# Nanobody mutations at the interface with FlhE

The target is the flagellar protein FlhE from Pseudomonas.

Target sequence: MLSASRIALVLLAGLDVAMAGSYQSSAALPVIHSKGYLHTIELPVSRHVPPAAMIKNTSWSWNVAGWPQGLEVYLCQGASLCLDITRQRTGSTTFFDNRFADRKFHYAIRVGAAGRVPVAGQQGRVTINW

Starting nanobody, numbered sequentially rather than by an antibody scheme: EVQLVESGGGLVQPGGSLTLSCAASGFIAGAFIMAWYRQAPGKKRELVAGIRDEGNTKYMDSVKGRFTISRDNAKNSVYLQMNSLRAEDTAVYYCATGLHNLESDPDKGGQWLWGQGTLVTVSS

Predicted structure:
């Protein structure tokens, strides 16, 4: 009776371990000299992401000099899936969960019409867990 | 998955009017630009009109004063009112959205999500 329960637990534990992974990617953020123009900054995908791996969590870190008024910062995967991260220079999210982990992310950043330039970008980073 | 569906195209006489509509199925962030591009036979796709989330618009010169773009963010929809239509307005009209810069060449400024297009024919 005890042997059958241990066999079932071993099988479940083995499956869970096989899927976990993580990568980080970063890029320099530009100096923004003009209002209204959207800057796109690509974040390379790690070569080690398994095919068909699905995102379980995404976290980010971005920085610019000071606290400039009117700055907008988005973290995106593809053309249509973007999260507004303007108000949090660091954070994590489930927003991208169940998307493929081997697809590129990018930062999109601009200063709105009511904002002030220049803005000295520093670094944008993403961490993808699967 | 987000899809854009255009409607309102058709055959109209010179001097006539049409209203094009485009509705997005699914979530679109409020900061996304919504735009109309057109492609006439044998020509490159070009910007007709675009509208930003805060309401700022851009029009190509040949349609200023005749065309009006508007958007309804609650419905994820964009509209193009086309008045005083001319033969040179004949084209396939495409709805587009994205975090993008408004450029005459749609291959610049960022990635777009595109609709399938709706045909407008201006002919006697």
């Amino acid at each position: 009776m005890l042997s059958a329960s241990r066999i079932a637990l071993v099988l479940l534990a083995g499956l869970d371990v096989a899927m976990a992974g993580s990568y980080q990617s970063s890029a320099a953020l530009p100096v923004i000299h003009s209002k209204g123009y959207l800057h796109t900054i690509e974040l390379p995908v790690s070569r080690h992401v398994p095919p068909a791996a699905m995102i379980k969590n995404t976290s980010w870190s971005w920085n610019v000099a000071g606290w400039p008024q009117g700055l907008e910062v988005y973290l995106c995967q593809g053309a249509s899936l973007c999260l507004d991260i303007t108000r949090q220079r660091t954070g994590s999210t489930t927003f991208f969960d169940n998307r493929f982990a081997d697809r590129k992310f990018h930062y999109a950043i601009r200063v709105g019409a009511a904002g002030r330039v220049p803005v000295a970008g520093q670094q944008g980073r993403v961490t993808i867990n699967w | 998955e987000v899809q854009l569906v255009e409607s309102g195209g058709g055959l109209v006489q010179p001097g006539g009017s049409l209203t094009l509509s485009c509705a997005a199925s699914g979530f679109i962030a409020g900061a996304f630009i919504m735009a109309w591009y057109r492609q006439a036979p044998g020509k490159k796709r070009e910007l007709v009109a675009g509208i930003r989330d805060e309401g700022n618009t851009k029009y190509m010169d040949s349609v200023k004063g005749r065309f009006t773009i508007s958007r309804d963010n609650a419905k994820n929809s964009v509209y193009l009112q086309m008045n005083s239509l001319r033969a040179e307005d004949t084209a396939v009209y495409y709805c587009a959205t994205g975090l993008h810069n408004l450029e005459s060449d749609p291959d610049k400024g960022g990635q777009w999500l595109w609709g399938q297009g709706t045909l407008v024919t201006v002919s006697s």

All structures and effects on binding below are a prediction model's plausible estimates, and none has been measured.

## Gly30→Asn and His100→Gly

Gly30→Asn in CDR1 and His100→Gly in CDR3 are together predicted to boost binding. Gly30 has no stable contact, whereas Asn30 rests against target Cys82 and hydrogen-bonds to its backbone. Position 100 only grazes FlhE either way. The nanobody also shifts, bringing its Phe27 and Ile28 onto target Leu81 and Ser80, so the gain cannot be pinned on one contact or mutation. This mutant becomes the incumbent, the design on which further mutations are made.

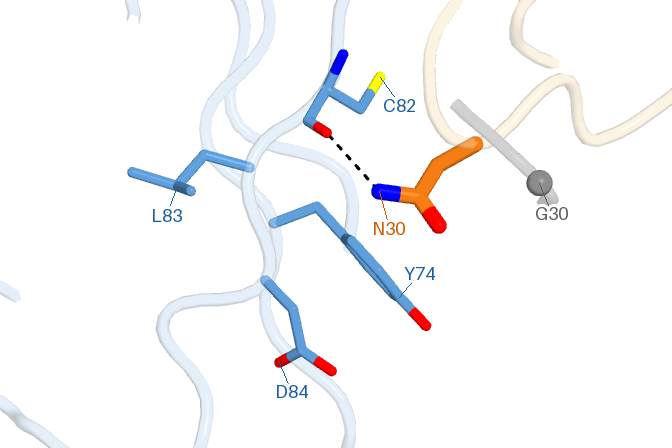
Gly30→Asn near target Tyr74 and Cys82, with the old binder overlaid on the new pose, the old side chain gray, the new orange and target residues blue. Dashes in these pictures mark polar contacts in a single prediction; some don't hold up in repeat predictions, and the text doesn't count them.

## Ser104→Asp and Trp112→Leu

With Ser104→Asp and Trp112→Leu in CDR3, the nanobody is predicted to bind better. The contacts offer little explanation: before and after, position 104 has no lasting partner and position 112 just brushes target Ala79. Both mutations are kept.

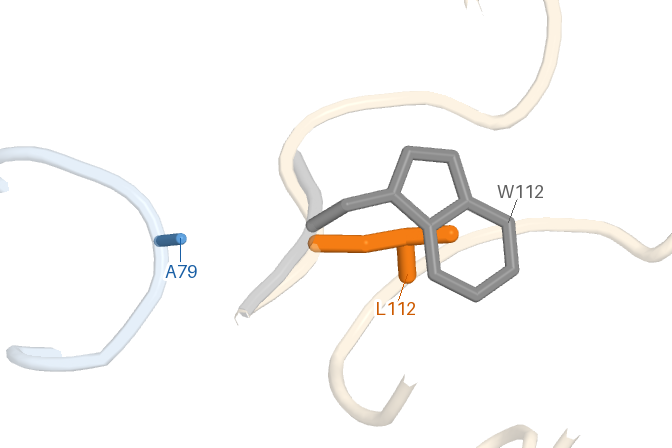
Trp112→Leu beside target Ala79, with the old binder overlaid on the new pose.

## Ala29→Leu, Asn30→Glu and Gln111→Leu

Ala29→Leu, Asn30→Glu and Gln111→Leu are predicted to diminish binding sharply. In the incumbent, Ala29 sits against target Cys82, and Gln111 in CDR3 against target Ala79 and His106. The mutant cannot be placed reliably, leaving the cause unclear, and is dropped.

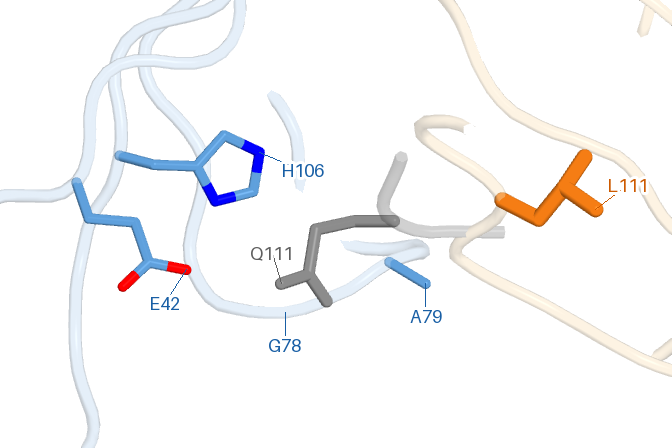
Gln111→Leu overlaid on the incumbent's pose, near target Ala79 and His106.

## Asn101→Asp and Gln111→Ser

The CDR3 pair Asn101→Asp and Gln111→Ser is predicted to be very damaging. Asn101 lies against target Tyr37 and Leu38 and hydrogen-bonds to the latter's backbone. Aspartate lacks asparagine's side-chain donor, and serine has less reach than glutamine. Either could matter, but no trustworthy complex emerges. The incumbent stands.

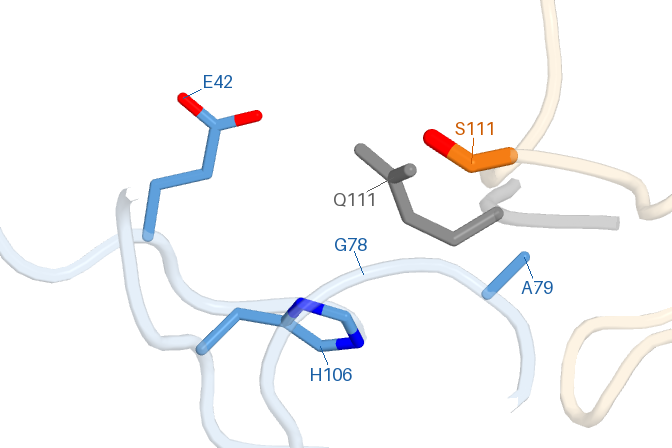
Gln111→Ser overlaid on the incumbent's pose, near target Ala79 and His106.

## Leu113→Phe

Leu113→Phe in CDR3 gives a mutant predicted to bind far worse, and it is set aside. Leucine skims target Ala79 and Ser80, while phenylalanine presses against Ser80. Closer contact does not explain the loss, though this target loop may accommodate a rigid ring poorly.

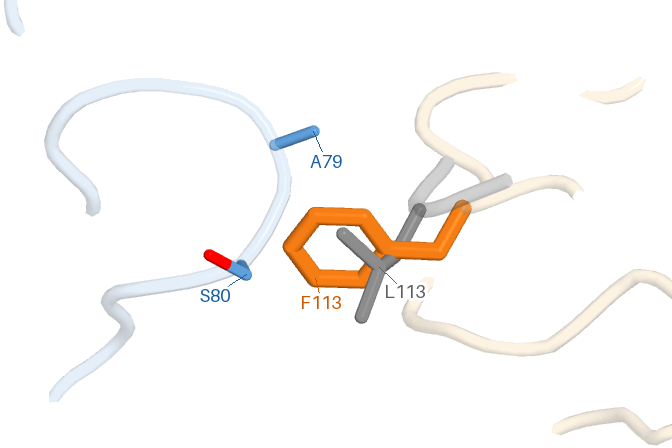
Leu113→Phe beside target Ala79 and Ser80.

## Ala29→Ser

Ala29→Ser in CDR1 is predicted to be advantageous. Alanine simply touches target Cys82. Serine hydrogen-bonds to the backbone of target Ser80 and Cys82, and its own backbone pairs with that of Ser80. Binder residues 27, 28 and 30 also settle onto this stretch, suggesting that one small hydroxyl anchors the loop. This is the new incumbent.

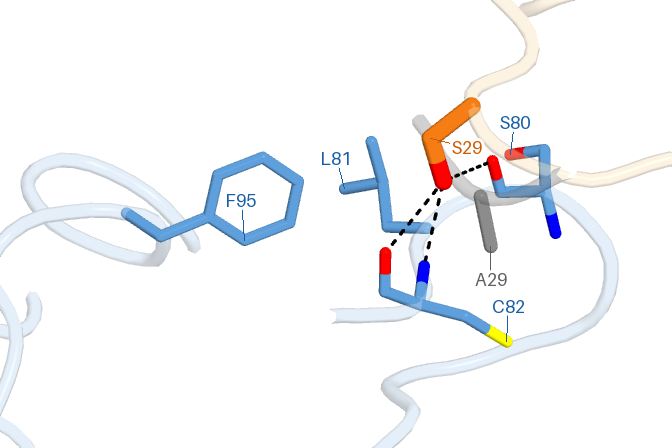
Ala29→Ser near target Ser80 and Cys82, with the old binder overlaid on the new pose.

## Phe27→Leu, Asn30→His and Glu54→Asp

Combining Phe27→Leu, Asn30→His and Glu54→Asp is predicted to boost binding. Leu27 preserves the hydrophobic contact with target Leu81, and position 30 moves from target Cys82 to Tyr74, a plausible partner for a histidine ring. In CDR2, the shorter Asp54 gives up a salt bridge to target Arg110. Their separate contributions are unknown, and all three pass into the incumbent.

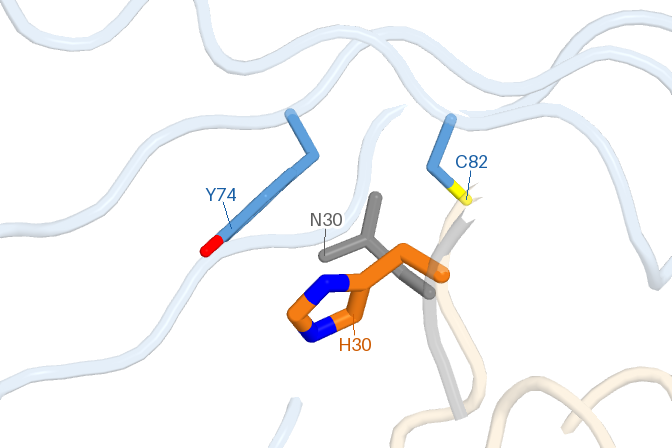
Asn30→His beside target Tyr74 and Cys82.

## Phe32→Tyr

Phe32→Tyr in CDR1 is predicted to diminish binding. Phe32 nestles among target Leu38, Tyr74, Cys82, Ala108 and Arg110. Tyrosine keeps most of these partners, but both it and binder Leu99 lose Cys82. The added hydroxyl probably fits this largely nonpolar patch less well, and phenylalanine stays.

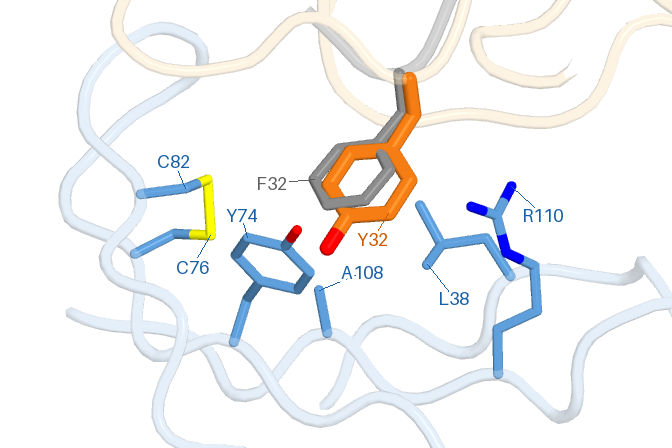
Phe32→Tyr among target Leu38, Tyr74, Cys82, Ala108 and Arg110.

## Leu27→Ser, Arg52→Thr and Asp53→Gln

The mutant carrying Leu27→Ser, Arg52→Thr and Asp53→Gln is predicted to bind much worse. Ser27 lets go of target Leu81. In CDR2, Thr52 loses arginine's hydrogen bond to the backbone of target Gly36, and Gln53 touches target Arg110 without aspartate's salt bridge. Removing the positive charge near Arg110 and gaining a bridge from binder Asp54 apparently cannot compensate. None is kept.

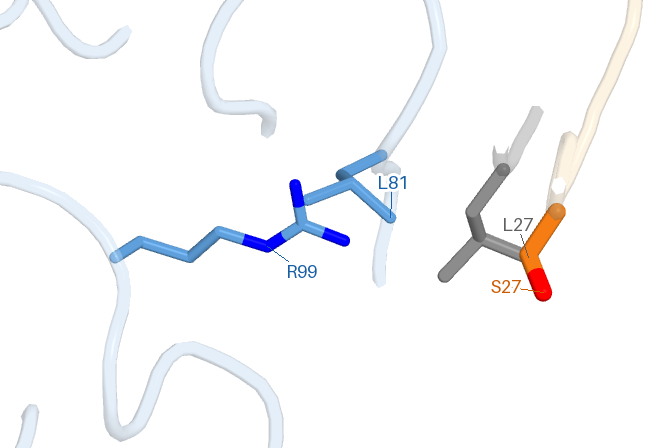
Leu27→Ser near target Leu81 and Arg99.

## Leu27→Trp

Leu27→Trp is predicted to be tolerated, with binding about unchanged. Tryptophan retains target Leu81 and also reaches Phe95, which suggests that a medium-sized hydrophobic side chain already suffices. The incumbent keeps leucine.

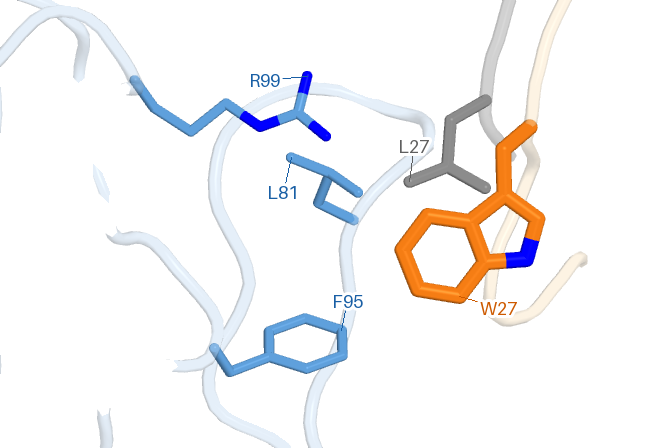
Leu27→Trp beside target Leu81 and Phe95.

## Ser29→Leu, Arg52→Gln and Leu99→Tyr

Together, Ser29→Leu, Arg52→Gln and Leu99→Tyr are predicted to be damaging. Leu29 keeps the backbone pairing with target Ser80 but trades the hydroxyl's bonds for nonpolar contact, and Gln52 hardly reaches target Gly36. In CDR3, position 99 leaves target Cys76 and Cys82 for Thr40 and His106. The lost hydrogen bonds may outweigh the new packing. The incumbent is unchanged.

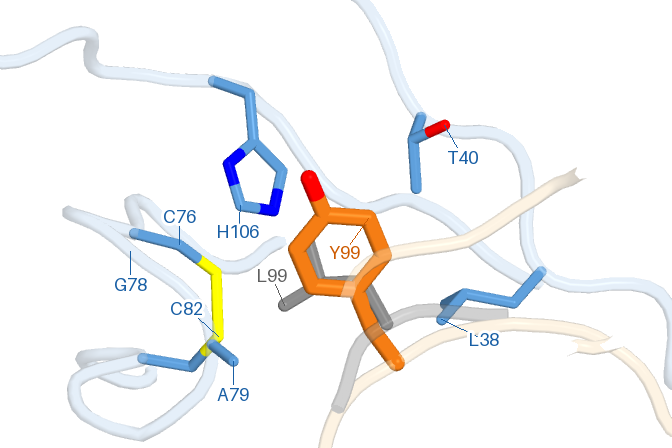
Leu99→Tyr among target Thr40, Cys76, Ala79, Cys82 and His106.

## Arg52→Ser, Gly98→Trp and Asp104→Thr

Introducing Arg52→Ser, Gly98→Trp and Asp104→Thr is predicted to diminish binding greatly. In the incumbent, Asp104 now hydrogen-bonds to target Tyr37. Threonine loses that bond, just as Ser52 loses the one to target Gly36, while the bulky Trp98 in CDR3 makes only glancing contact. The nanobody shifts, and CDR1 loses its backbone pairing with target Ser80. Any of these changes could contribute, and the mutant is discarded.

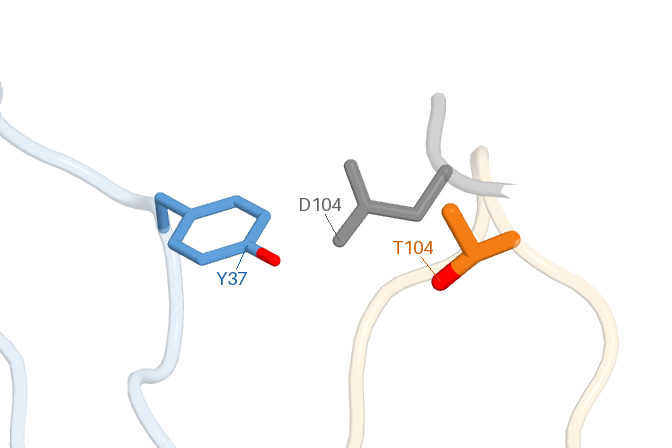
Asp104→Thr beside target Tyr37.

## Phe32→Gly and Asn101→Asp

With Phe32→Gly and Asn101→Asp, the nanobody is predicted to bind far worse. Glycine removes the ring lodged between target Leu38 and Tyr74, and aspartate puts a charge where Asn101 meets the target backbone. No dependable pose remains to separate the two effects. The incumbent holds.

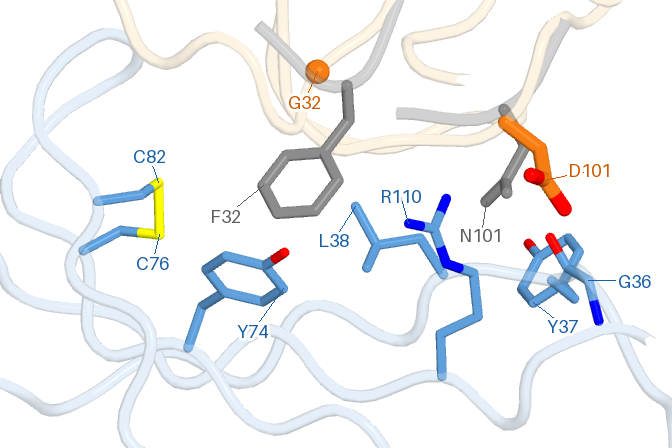
Phe32→Gly and Asn101→Asp overlaid on the incumbent's pose, near target Tyr37, Leu38 and Tyr74.

## Ser29→Glu, Leu112→Val and Leu113→Lys

Ser29→Glu, Leu112→Val and Leu113→Lys are predicted to diminish binding and are not adopted. Glu29 pairs its backbone with target Ser80 and Cys82 but lacks serine's side-chain bonds, and binder Leu27 slips off target Leu81. Lys113 has less contact with target Ala79 than leucine does, while position 112 remains peripheral. The cost may come from either loop.

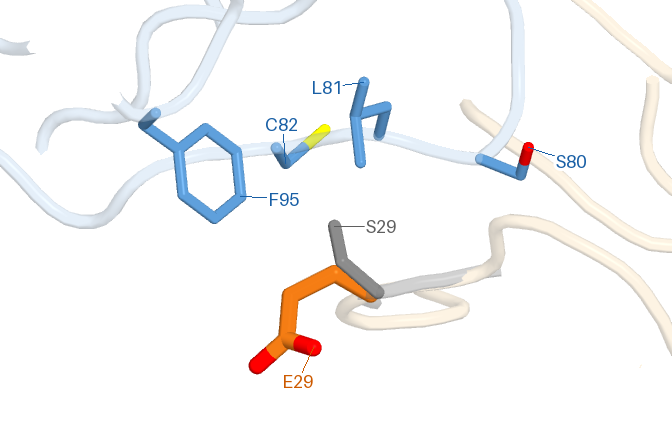
Ser29→Glu near target Ser80, Leu81, Cys82 and Phe95.

## Leu99→Ile and Gly100→Trp

The adjacent mutations Leu99→Ile and Gly100→Trp are predicted to be highly damaging. Leu99 covers target Cys76, Ala79 and Cys82, whereas isoleucine touches Cys76 and His106. Trp100 finds no consistent partner. Altered branching or the loss of a flexible glycine may distort CDR3. Neither mutation is retained.

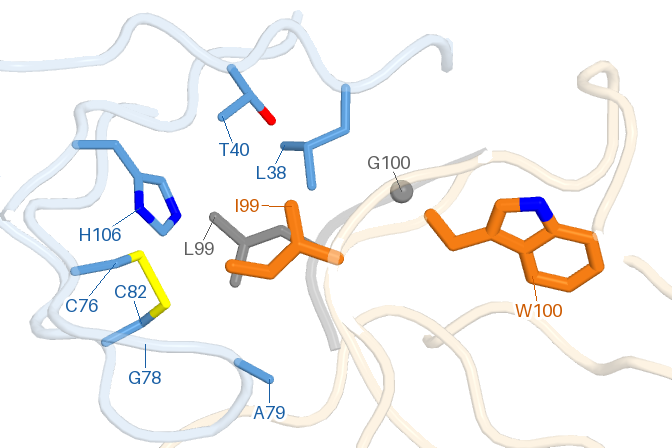
Leu99→Ile and Gly100→Trp near target Leu38, Cys76, Ala79, Cys82 and His106.

## Phe32→Gly, Arg52→Lys and Asn101→Asp

A mutant with Phe32→Gly, Arg52→Lys and Asn101→Asp is predicted to bind much worse, so the incumbent remains. Again there is no credible pose. Lysine does not rescue the other two mutations, and its own effect cannot be judged.

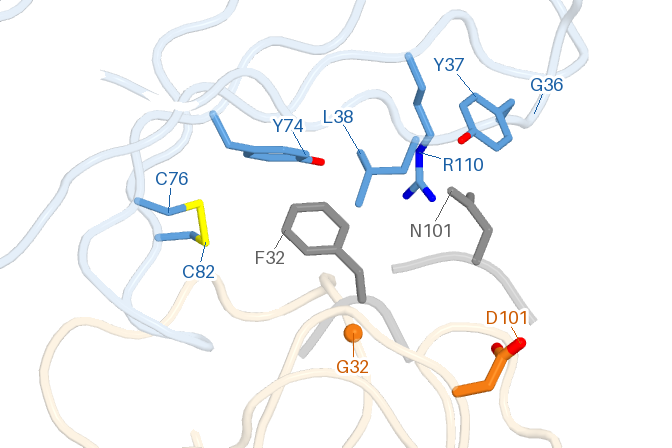
Phe32→Gly and Asn101→Asp near target Gly36, Tyr37, Leu38 and Arg110.

## Gly98→Tyr, Asn101→Leu and Asp104→Tyr

In CDR3, Gly98→Tyr, Asn101→Leu and Asp104→Tyr are predicted to diminish binding severely. They add bulk near target Ala79 and replace the residues that hydrogen-bond to target Leu38 and Tyr37. Losing those bonds is a plausible cause, but the mutant's placement is too uncertain to tell. It is not carried forward.

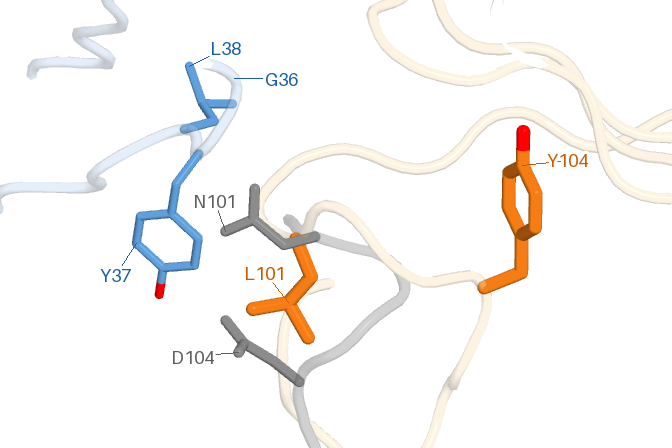
Asn101→Leu and Asp104→Tyr near target Gly36, Tyr37 and Leu38.

## The final design and what FlhE wants

The best design carries Phe27→Leu, Ala29→Ser, Gly30→His, Glu54→Asp, His100→Gly, Ser104→Asp and Trp112→Leu. It is predicted to bind far better than the start, and its interface is modelled with confidence.

Final sequence: EVQLVESGGGLVQPGGSLTLSCAASGLISHAFIMAWYRQAPGKKRELVAGIRDDGNTKYMDSVKGRFTISRDNAKNSVYLQMNSLRAEDTAVYYCATGLGNLEDDPDKGGQLLWGQGTLVTVSS

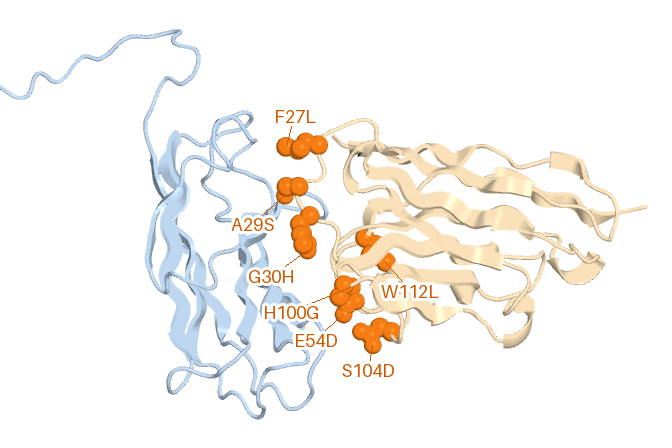
The final complex, with FlhE pale blue, the nanobody pale orange and side chains that differ from the start as orange spheres.

In CDR1, the predictions favor serine at position 29 to hydrogen-bond with the backbone of target Ser80 and Cys82, and phenylalanine at 32 to fill the patch around target Leu38 and Tyr74. Single mutations support both choices. Position 27 accepts either leucine or tryptophan against target Leu81.

Evidence from combined mutations is less direct. It favors binder Leu99 against target Cys76, Ala79 and Cys82, and Gln111 against target Ala79 and His106. It also favors polar binder residues around the target's Gly36–Leu38 loop, with Arg52, Asn101 and Asp104 supplying hydrogen bonds, and an acidic Asp53 opposite target Arg110.

The predictions argue against tyrosine at binder position 32 and phenylalanine at 113, where leucine is preferred. More tentatively, they disfavor replacing Ser29 with larger residues, changing Asn101, or putting aromatic rings in place of Gly98 and Gly100.